# Side-chain edits in a minibinder against a Treponema ASCH domain-containing protein

An acidic, largely helical surface poses a chemical problem for a binder: carboxylates are costly to strip of water, and there is little hydrophobic area to bury in return. The site considered here, on an ASCH domain-containing protein from Treponema, mixes glutamate and aspartate with arginine, lysine, tyrosine, leucine and several small residues.

Target sequence: MTIGEYWDKFLAESKQNPDEVGFSGELSFAERGVVGNEQLALVLSGKRTVTFTAFDSYAINREPLPVSGEVFIVEDKDGEPRGIVEVTDVSVIPFGEITWELARREGEDESLEEWREKQRDYMEDEAALCGFEFTDSSKVVCEVFRLIYR

Starting minibinder, 68 residues: SFSLLYFFNYLGLPPSSRKNIKPYFLIRIVRELREDEGFSDEEIYEELAKYFSKEYVENLRKLVERKA

Modelled complex:
Amino acid sequence: MTIGEYWDKFLAESKQNPDEVGFSGELSFAERGVVGNEQLALVLSGKRTVTFTAFDSYAINREPLPVSGEVFIVEDKDGEPRGIVEVTDVSVIPFGEITWELARREGEDESLEEWREKQRDYMEDEAALCGFEFTDSSKVVCEVFRLIYR
Amino acid sequence: SFSLLYFFNYLGLPPSSRKNIKPYFLIRIVRELREDEGFSDEEIYEELAKYFSKEYVENLRKLVERKA
């Protein structure tokens, strides 16, 4: 099913006017190989309701920050549409100040310490790939969302 | 034989919009192509440069060597 067909199906089933409702883009949580659709499964089950992006990634790409109310089509590892999420909160928080209440929404870790260790390593590698520095004082864009269609 | 283009297409590395590709996944792919499939670093990074900026590919090269 194409992205457009999936969106039209959502609009029809939710009885929304296509001239009044749109989506802001696609999100992929899929990773190739053994971990392919594991993050997608967390989103589709409601266990994952947050995503974290280094603030500097938006600056380097010259992209606007997301805003509450934006809607994204969620794709699987093959690019097939599998769900729709709505952003309910956007905050910019220094990495070392992100709370367990927020971090636990990723749905994988059992403690803030476990989440921080894994996420720091990820953010440092992403920063190296993109050509910026990442530290515990670096700002993180924290997007809270909810699944609105599956 | 197995081409890099076929391998990248199978892994879903199409042009442009792969902002959610995790660093550990890219590192793993480079290592698998080098060690399991026998491609040279030159072959691997030249193919990646068709989909990512030269700077990004150079940074990936450095990161792969750092994590070795």

All structures and binding effects described here are computed, and would have to be confirmed by experiment. Each mutant is made from the running best and compared with it. Target residues are labelled as such; all others belong to the binder.

## P23N

P23N, in helix 2, scores below the starting design. Asparagine replaces a rigid ring with a polar amide, but neither design has a reliably predicted binding mode, so contacts cannot explain the difference. The start remains the running best.

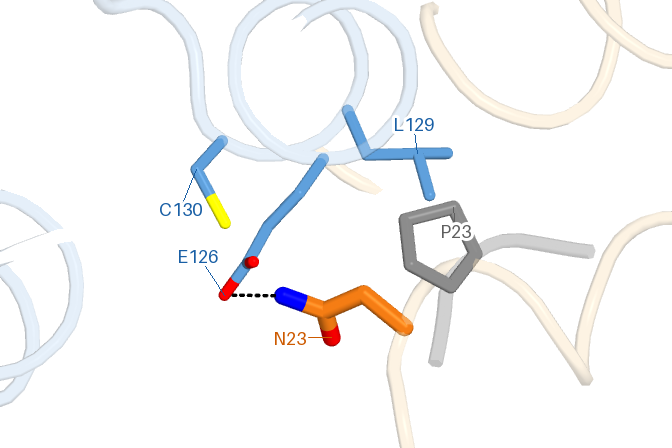
P23N near target E126, L129 and C130, with the old binder laid onto the new pose, the old side chain gray, the new one orange and target residues blue. The close-ups each come from a single predicted structure, whose polar contacts are dashed; a bond that most other predictions lack is treated as absent in the text.

## Y24D

Y24D, also in helix 2, is expected to help, and this mutant becomes the running best. The binder now takes up a defined position on the target, although D24 makes no consistent contact there. No direct interaction accounts for the benefit of exchanging the aromatic ring for a small acid.

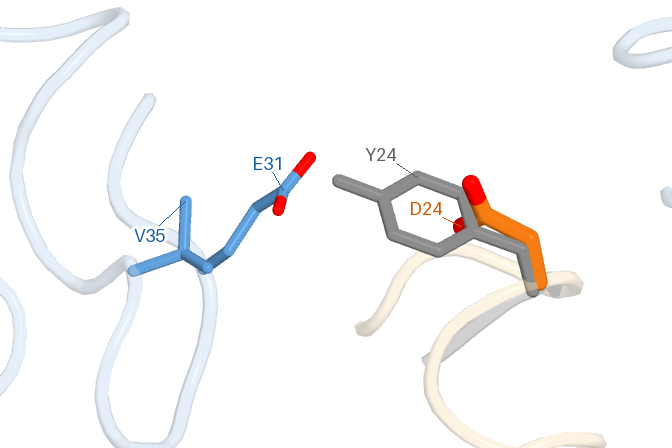
Y24D with target E31 and V35.

## I21L, P23A and K54P

Together, I21L, P23A and K54P are favored by the calculation and carried forward. In the loop before helix 2, L21 rests against target E31, whereas I21 has no regular partner. A23 keeps the proline's contacts with target D125, E126 and L129, gives up target Y122, and adds a hydrogen bond from its backbone to target E126. Alanine has the backbone NH that proline lacks, which plausibly permits this bond. Position 54, in helix 4, stays out of steady contact.

The binder also shifts. K22 trades its salt bridge to target E31 for a backbone-to-backbone hydrogen bond with that residue, leaves target Y122, and meets target R32 and E126. N59 loses a hydrogen bond to the backbone of target A128. No single edit can be credited with the gain.

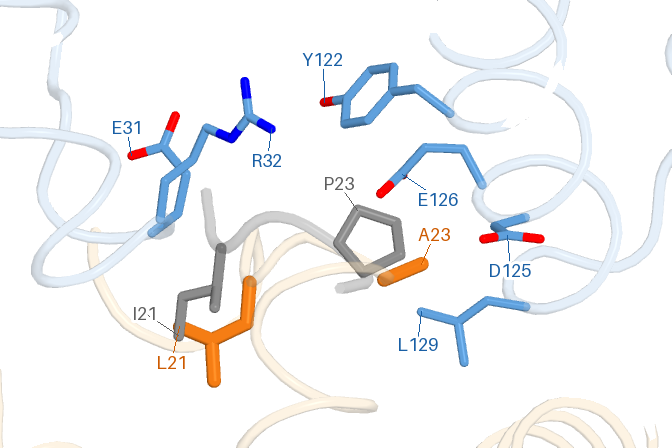
P23A and I21L with target E31, R32, Y122, D125, E126 and L129.

## R18W

The loop edit R18W is expected to enhance affinity and joins the running best. Neither arginine nor tryptophan holds a lasting contact with the target. Elsewhere, F25 gains contact with target E31 and R66 forms a salt bridge with target D125. The effect therefore appears indirect, perhaps arising from a change in loop conformation.

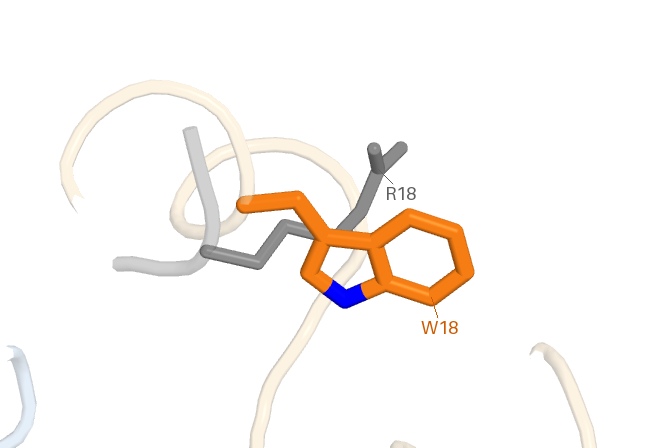
R18W, with no target residue close enough to be drawn.

## N59D, L60F, L63V and R66I

The helix 4 mutant carrying N59D, L60F, L63V and R66I scores far below the running best and is dropped. Before the edits, N59 hydrogen-bonds to the backbone of target L129, both N59 and L60 lie against that leucine, L63 contacts target D125, and R66 pairs with the same acid. Afterward, the binder cannot be placed reliably. Aspartate cannot donate the amide's hydrogen bond and isoleucine cannot form a salt bridge, while the added net negative charge probably suits this acidic helix poorly. The individual effects are unresolved.

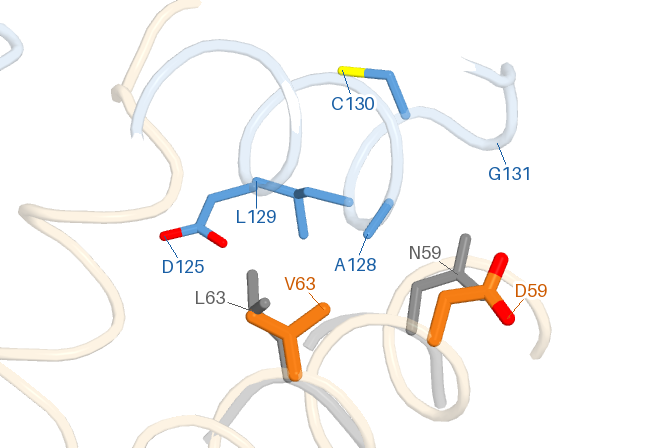
N59D and L63V, laid onto the earlier design's pose, with target D125, A128, L129, C130 and G131.

## K22N, D24N and Y56R

With K22N, D24N and Y56R, the design is expected to be a much weaker binder, so the running best stands. Loop residue K22 makes a backbone hydrogen bond to target E31 and lies along target E31, R32 and E126; the shorter N22 only grazes this area. D24, which by now forms a salt bridge with target R32 and contacts target Y122, becomes a neutral amide with only glancing contacts. In helix 4, R56 retains the tyrosine's contact with target L129. F25 also loses target G33. The missing hydrogen bond and ion pair are likely contributors, though neither is isolated.

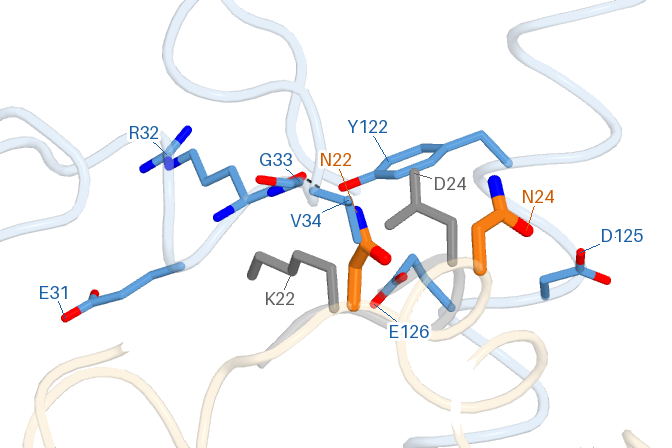
K22N and D24N with target E31, R32, Y122, D125 and E126.

## L13M, L21Q, F25Y and L26K

The combination of L13M, L21Q, F25Y and L26K is strongly disfavored by the calculation and is not kept. In the running best, L21 meets target E31 and F25 covers target E31, R32 and G33, while loop residue L13 and helix 2 residue L26 brush target A30 and L129, respectively. The mutant has no dependable binding mode. The edits at 21, 25 and 26 all add polarity, which may make this face harder to bury.

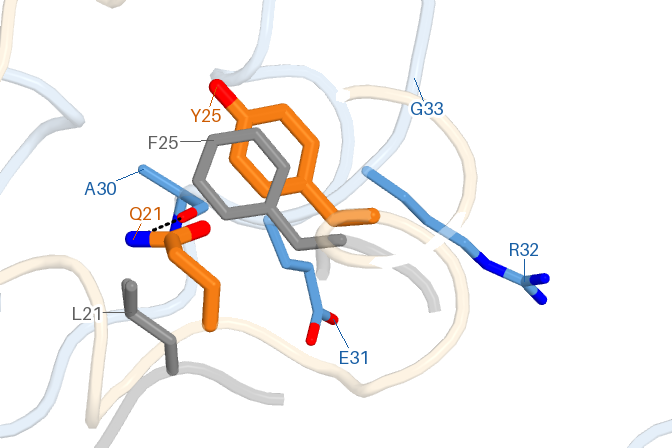
F25Y and L21Q with target A30, E31, R32 and G33.

## S17A, F25V, F52Y and Y56I

The mutant with S17A, F25V, F52Y and Y56I scores above the running best and replaces it. In the loop, A17 gains a contact with target A30 that serine lacks. The smaller V25 keeps target R32 but releases target E31 and G33. I56 takes over the tyrosine's contact with target L129, and loop position 52 has no stable partner before or after.

P14 now reaches target A30 and K77, and L26 settles against target L129, although R66 loses its salt bridge to target D125. A closer nonpolar fit may outweigh the lost ion pair, but the gain belongs to the set as a whole.

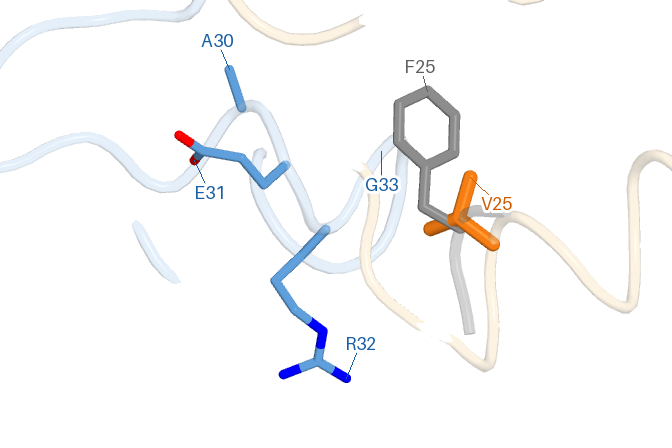
F25V with target A30, E31, R32 and G33.

## L21F, L60M and K67A

L21F, L60M and K67A are expected to reduce affinity sharply and are set aside. The original leucines at 21 and 60 contact target E31 and L129, respectively, and K67 in helix 4 forms a salt bridge with target D125. After the edits, the binder's position is uncertain. Alanine cannot supply the charge, and the bulky ring or flexible methionine may fit less well than leucine; any of these could contribute.

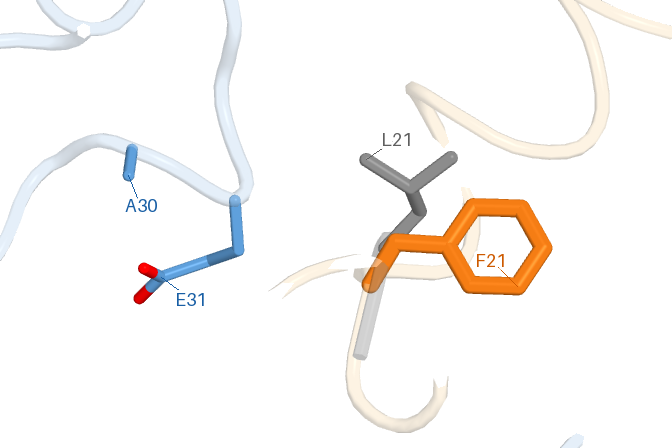
L21F with target A30 and E31.

## L60Q

On its own, L60Q is expected to hurt greatly, and leucine is retained. Q60 still lies against target L129, but P14 loses target K77 and L63 loses target A128. Glutamine is close to leucine in size, so a likely cause is the cost of burying a polar amide beside a hydrophobic side chain. A contact can persist even when its chemistry is poorly matched.

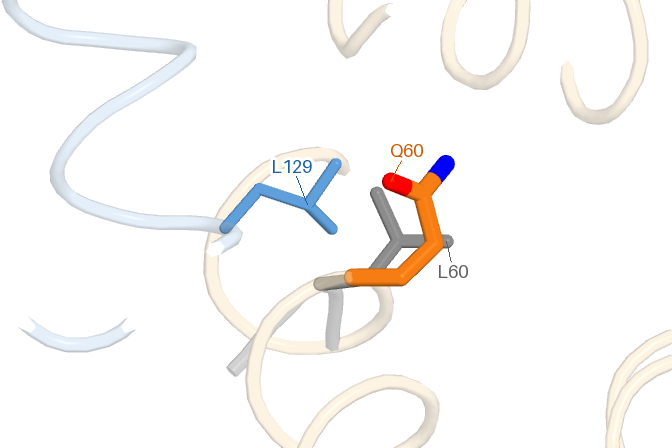
L60Q with target L129.

## I27Y, N59L, R66K and K67M

Combining I27Y, N59L, R66K and K67M gives a mutant that scores far below the running best and is discarded. Beforehand, I27 in helix 2 and R66 only skim target D125 and A128, respectively. N59 hydrogen-bonds to the backbone of target L129, and K67 pairs with target D125. Leucine and methionine can make neither polar interaction, which may be why the mutant finds no well-defined position on the target.

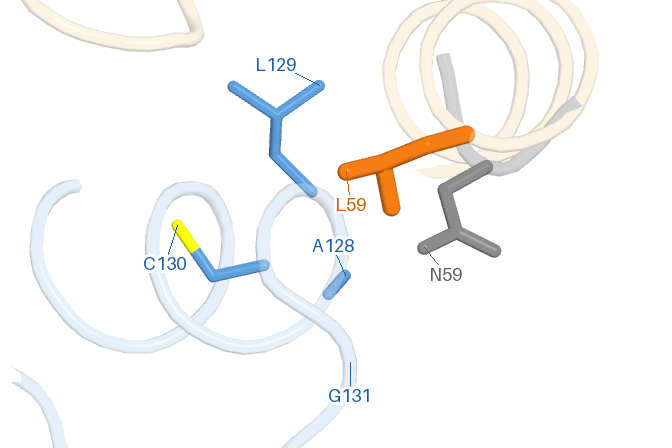
N59L, laid onto the earlier design's pose, with target A128, L129, C130 and G131.

## L21I, D24Y and V25D

L21I, D24Y and V25D are heavily disfavored by the calculation, leaving the running best unchanged. I21 still meets target E31, and Y24 still meets target Y122, but the salt bridge to target R32 is gone. D25 does not restore it from the neighboring position, and only grazes target E31 and R32. The loop contacts also change: L13 gains target A30 and E31, while P14 and A17 lose their partners. Both the lost ion pair and the altered loop may matter.

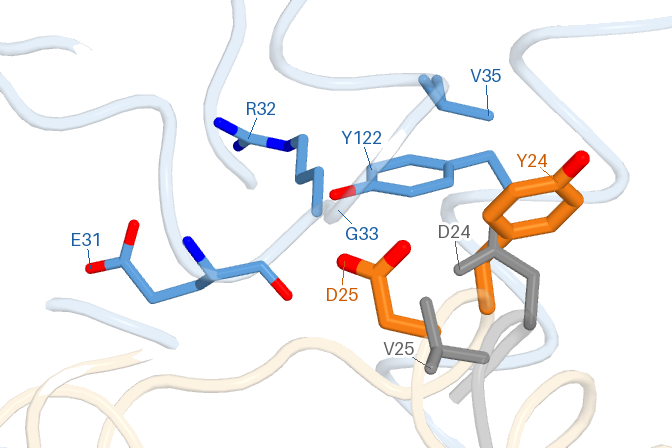
D24Y and V25D with target E31, R32, G33, V35 and Y122.

## L21I, A23P and D24Y

L21I, A23P and D24Y restore the starting residues at these positions, and the result is expected to be a far weaker binder. It is not carried forward. The contacts of L21 with target E31, A23 with target E126 and D24 with target R32 give way to an uncertain binding mode. Proline removes the backbone donor and tyrosine removes the charge, consistent with these interactions helping to hold helix 2 in place.

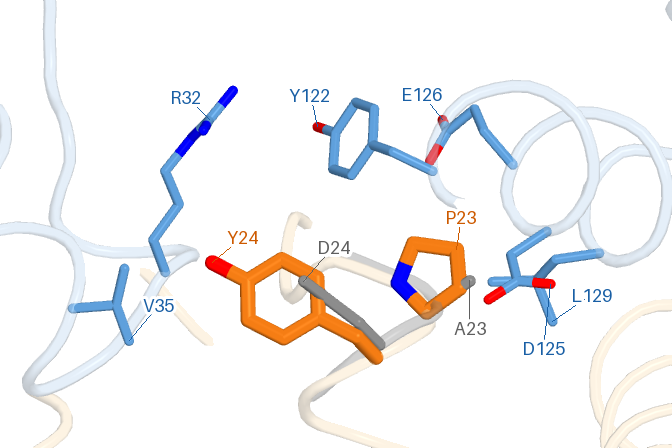
A23P and D24Y with target R32, Y122, D125, E126 and L129.

## A23R

A23R is expected to reduce affinity greatly, so alanine stays. A23 nestles among target D125, E126 and L129, whereas the arginine mutant cannot be positioned with confidence. Although a positive charge might seem to complement these acids, there is probably too little room for a long side chain. The earlier result with asparagine is also compatible with a preference for a small nonpolar residue.

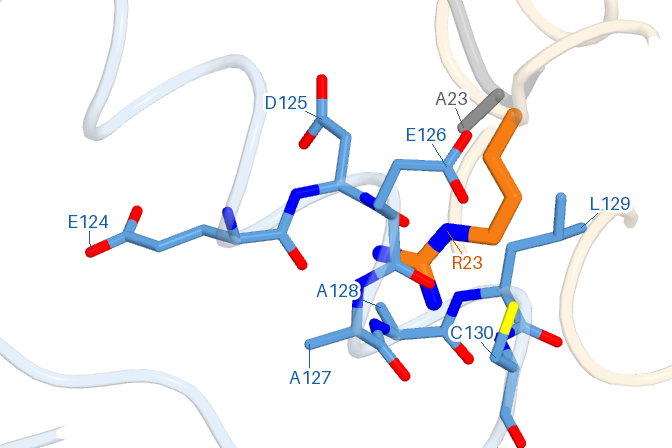
A23R, laid onto the earlier design's pose, with target residues E124 through C130.

## K22H

K22H scores about level with the running best, which keeps its lysine. H22 preserves the backbone hydrogen bond with target E31 and the contacts with target E31, R32 and E126. It adds a hydrogen bond to target Y122 without evident benefit. Because histidine is mostly neutral, the backbone interaction and side-chain fit seem to matter more here than a positive charge.

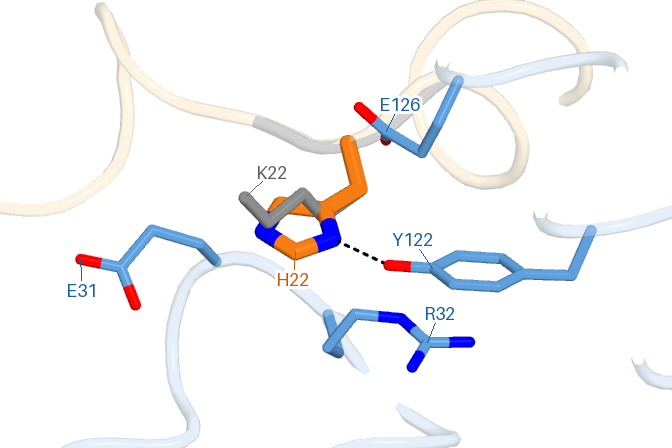
K22H with target E31, R32, Y122 and E126.

## N20Y, L26Q and N59S

As a set, N20Y, L26Q and N59S are expected to hurt severely and are not adopted. Loop residue N20 has only a marginal contact with target E31, but L26 and N59 both lie against target L129, with N59 bonded to its backbone. No reliable complex emerges for the mutant. Glutamine brings polarity toward the target leucine, and serine may be too short to keep the hydrogen bond, though the edits cannot be judged separately.

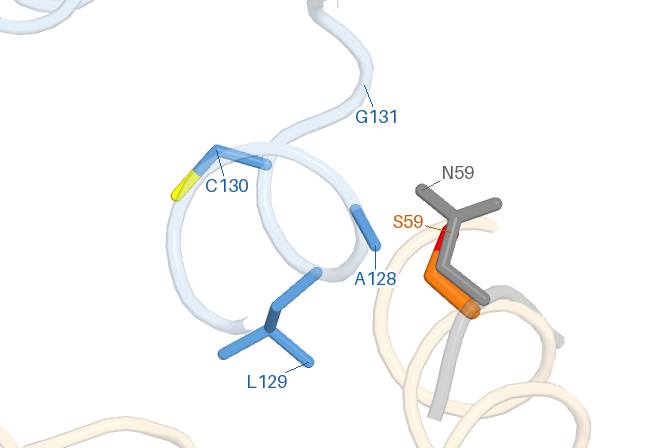
N59S, laid onto the earlier design's pose, with target A128, L129, C130 and G131.

## The accumulated edits

The overall best design carries S17A, R18W, I21L, P23A, Y24D, F25V, F52Y, K54P and Y56I. It scores far above the start, and its interface is predicted with confidence.

Final sequence: SFSLLYFFNYLGLPPSAWKNLKADVLIRIVRELREDEGFSDEEIYEELAKYYSPEIVENLRKLVERKA

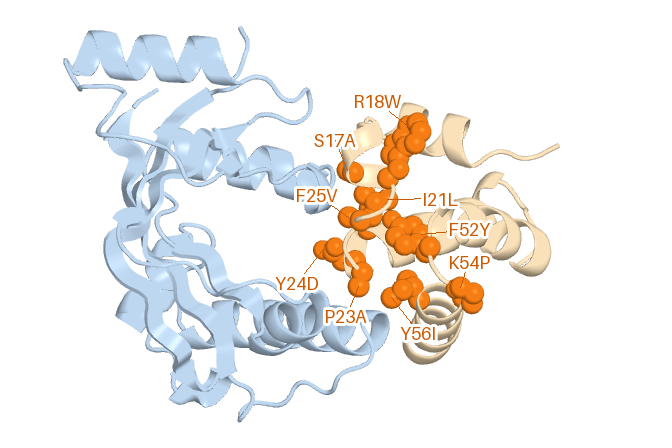
The final complex, with the target pale blue, the binder pale orange and side chains that differ from the start as orange spheres.

The predictions favor a binder that surrounds target L129 with aliphatic side chains, here A23, L26, I56 and L60, and places polar partners around them: an amide at 59 for the backbone of target L129, an acid at 24 for target R32 and a base at 67 for target D125. Backbone hydrogen bonds from positions 22 and 23 engage target E31 and E126, with lysine or histidine acceptable at 22. Nonpolar P14, A17, L21, V25 and L63 extend the interface, and tryptophan at 18 appears to help indirectly.

Single edits argue most directly for keeping position 23 small and position 60 hydrophobic. With less certainty, the combined edits argue against proline at 23, against polar replacements at 21, 25 and 26, and against removing the charges at 24 and 67 or the amide at 59.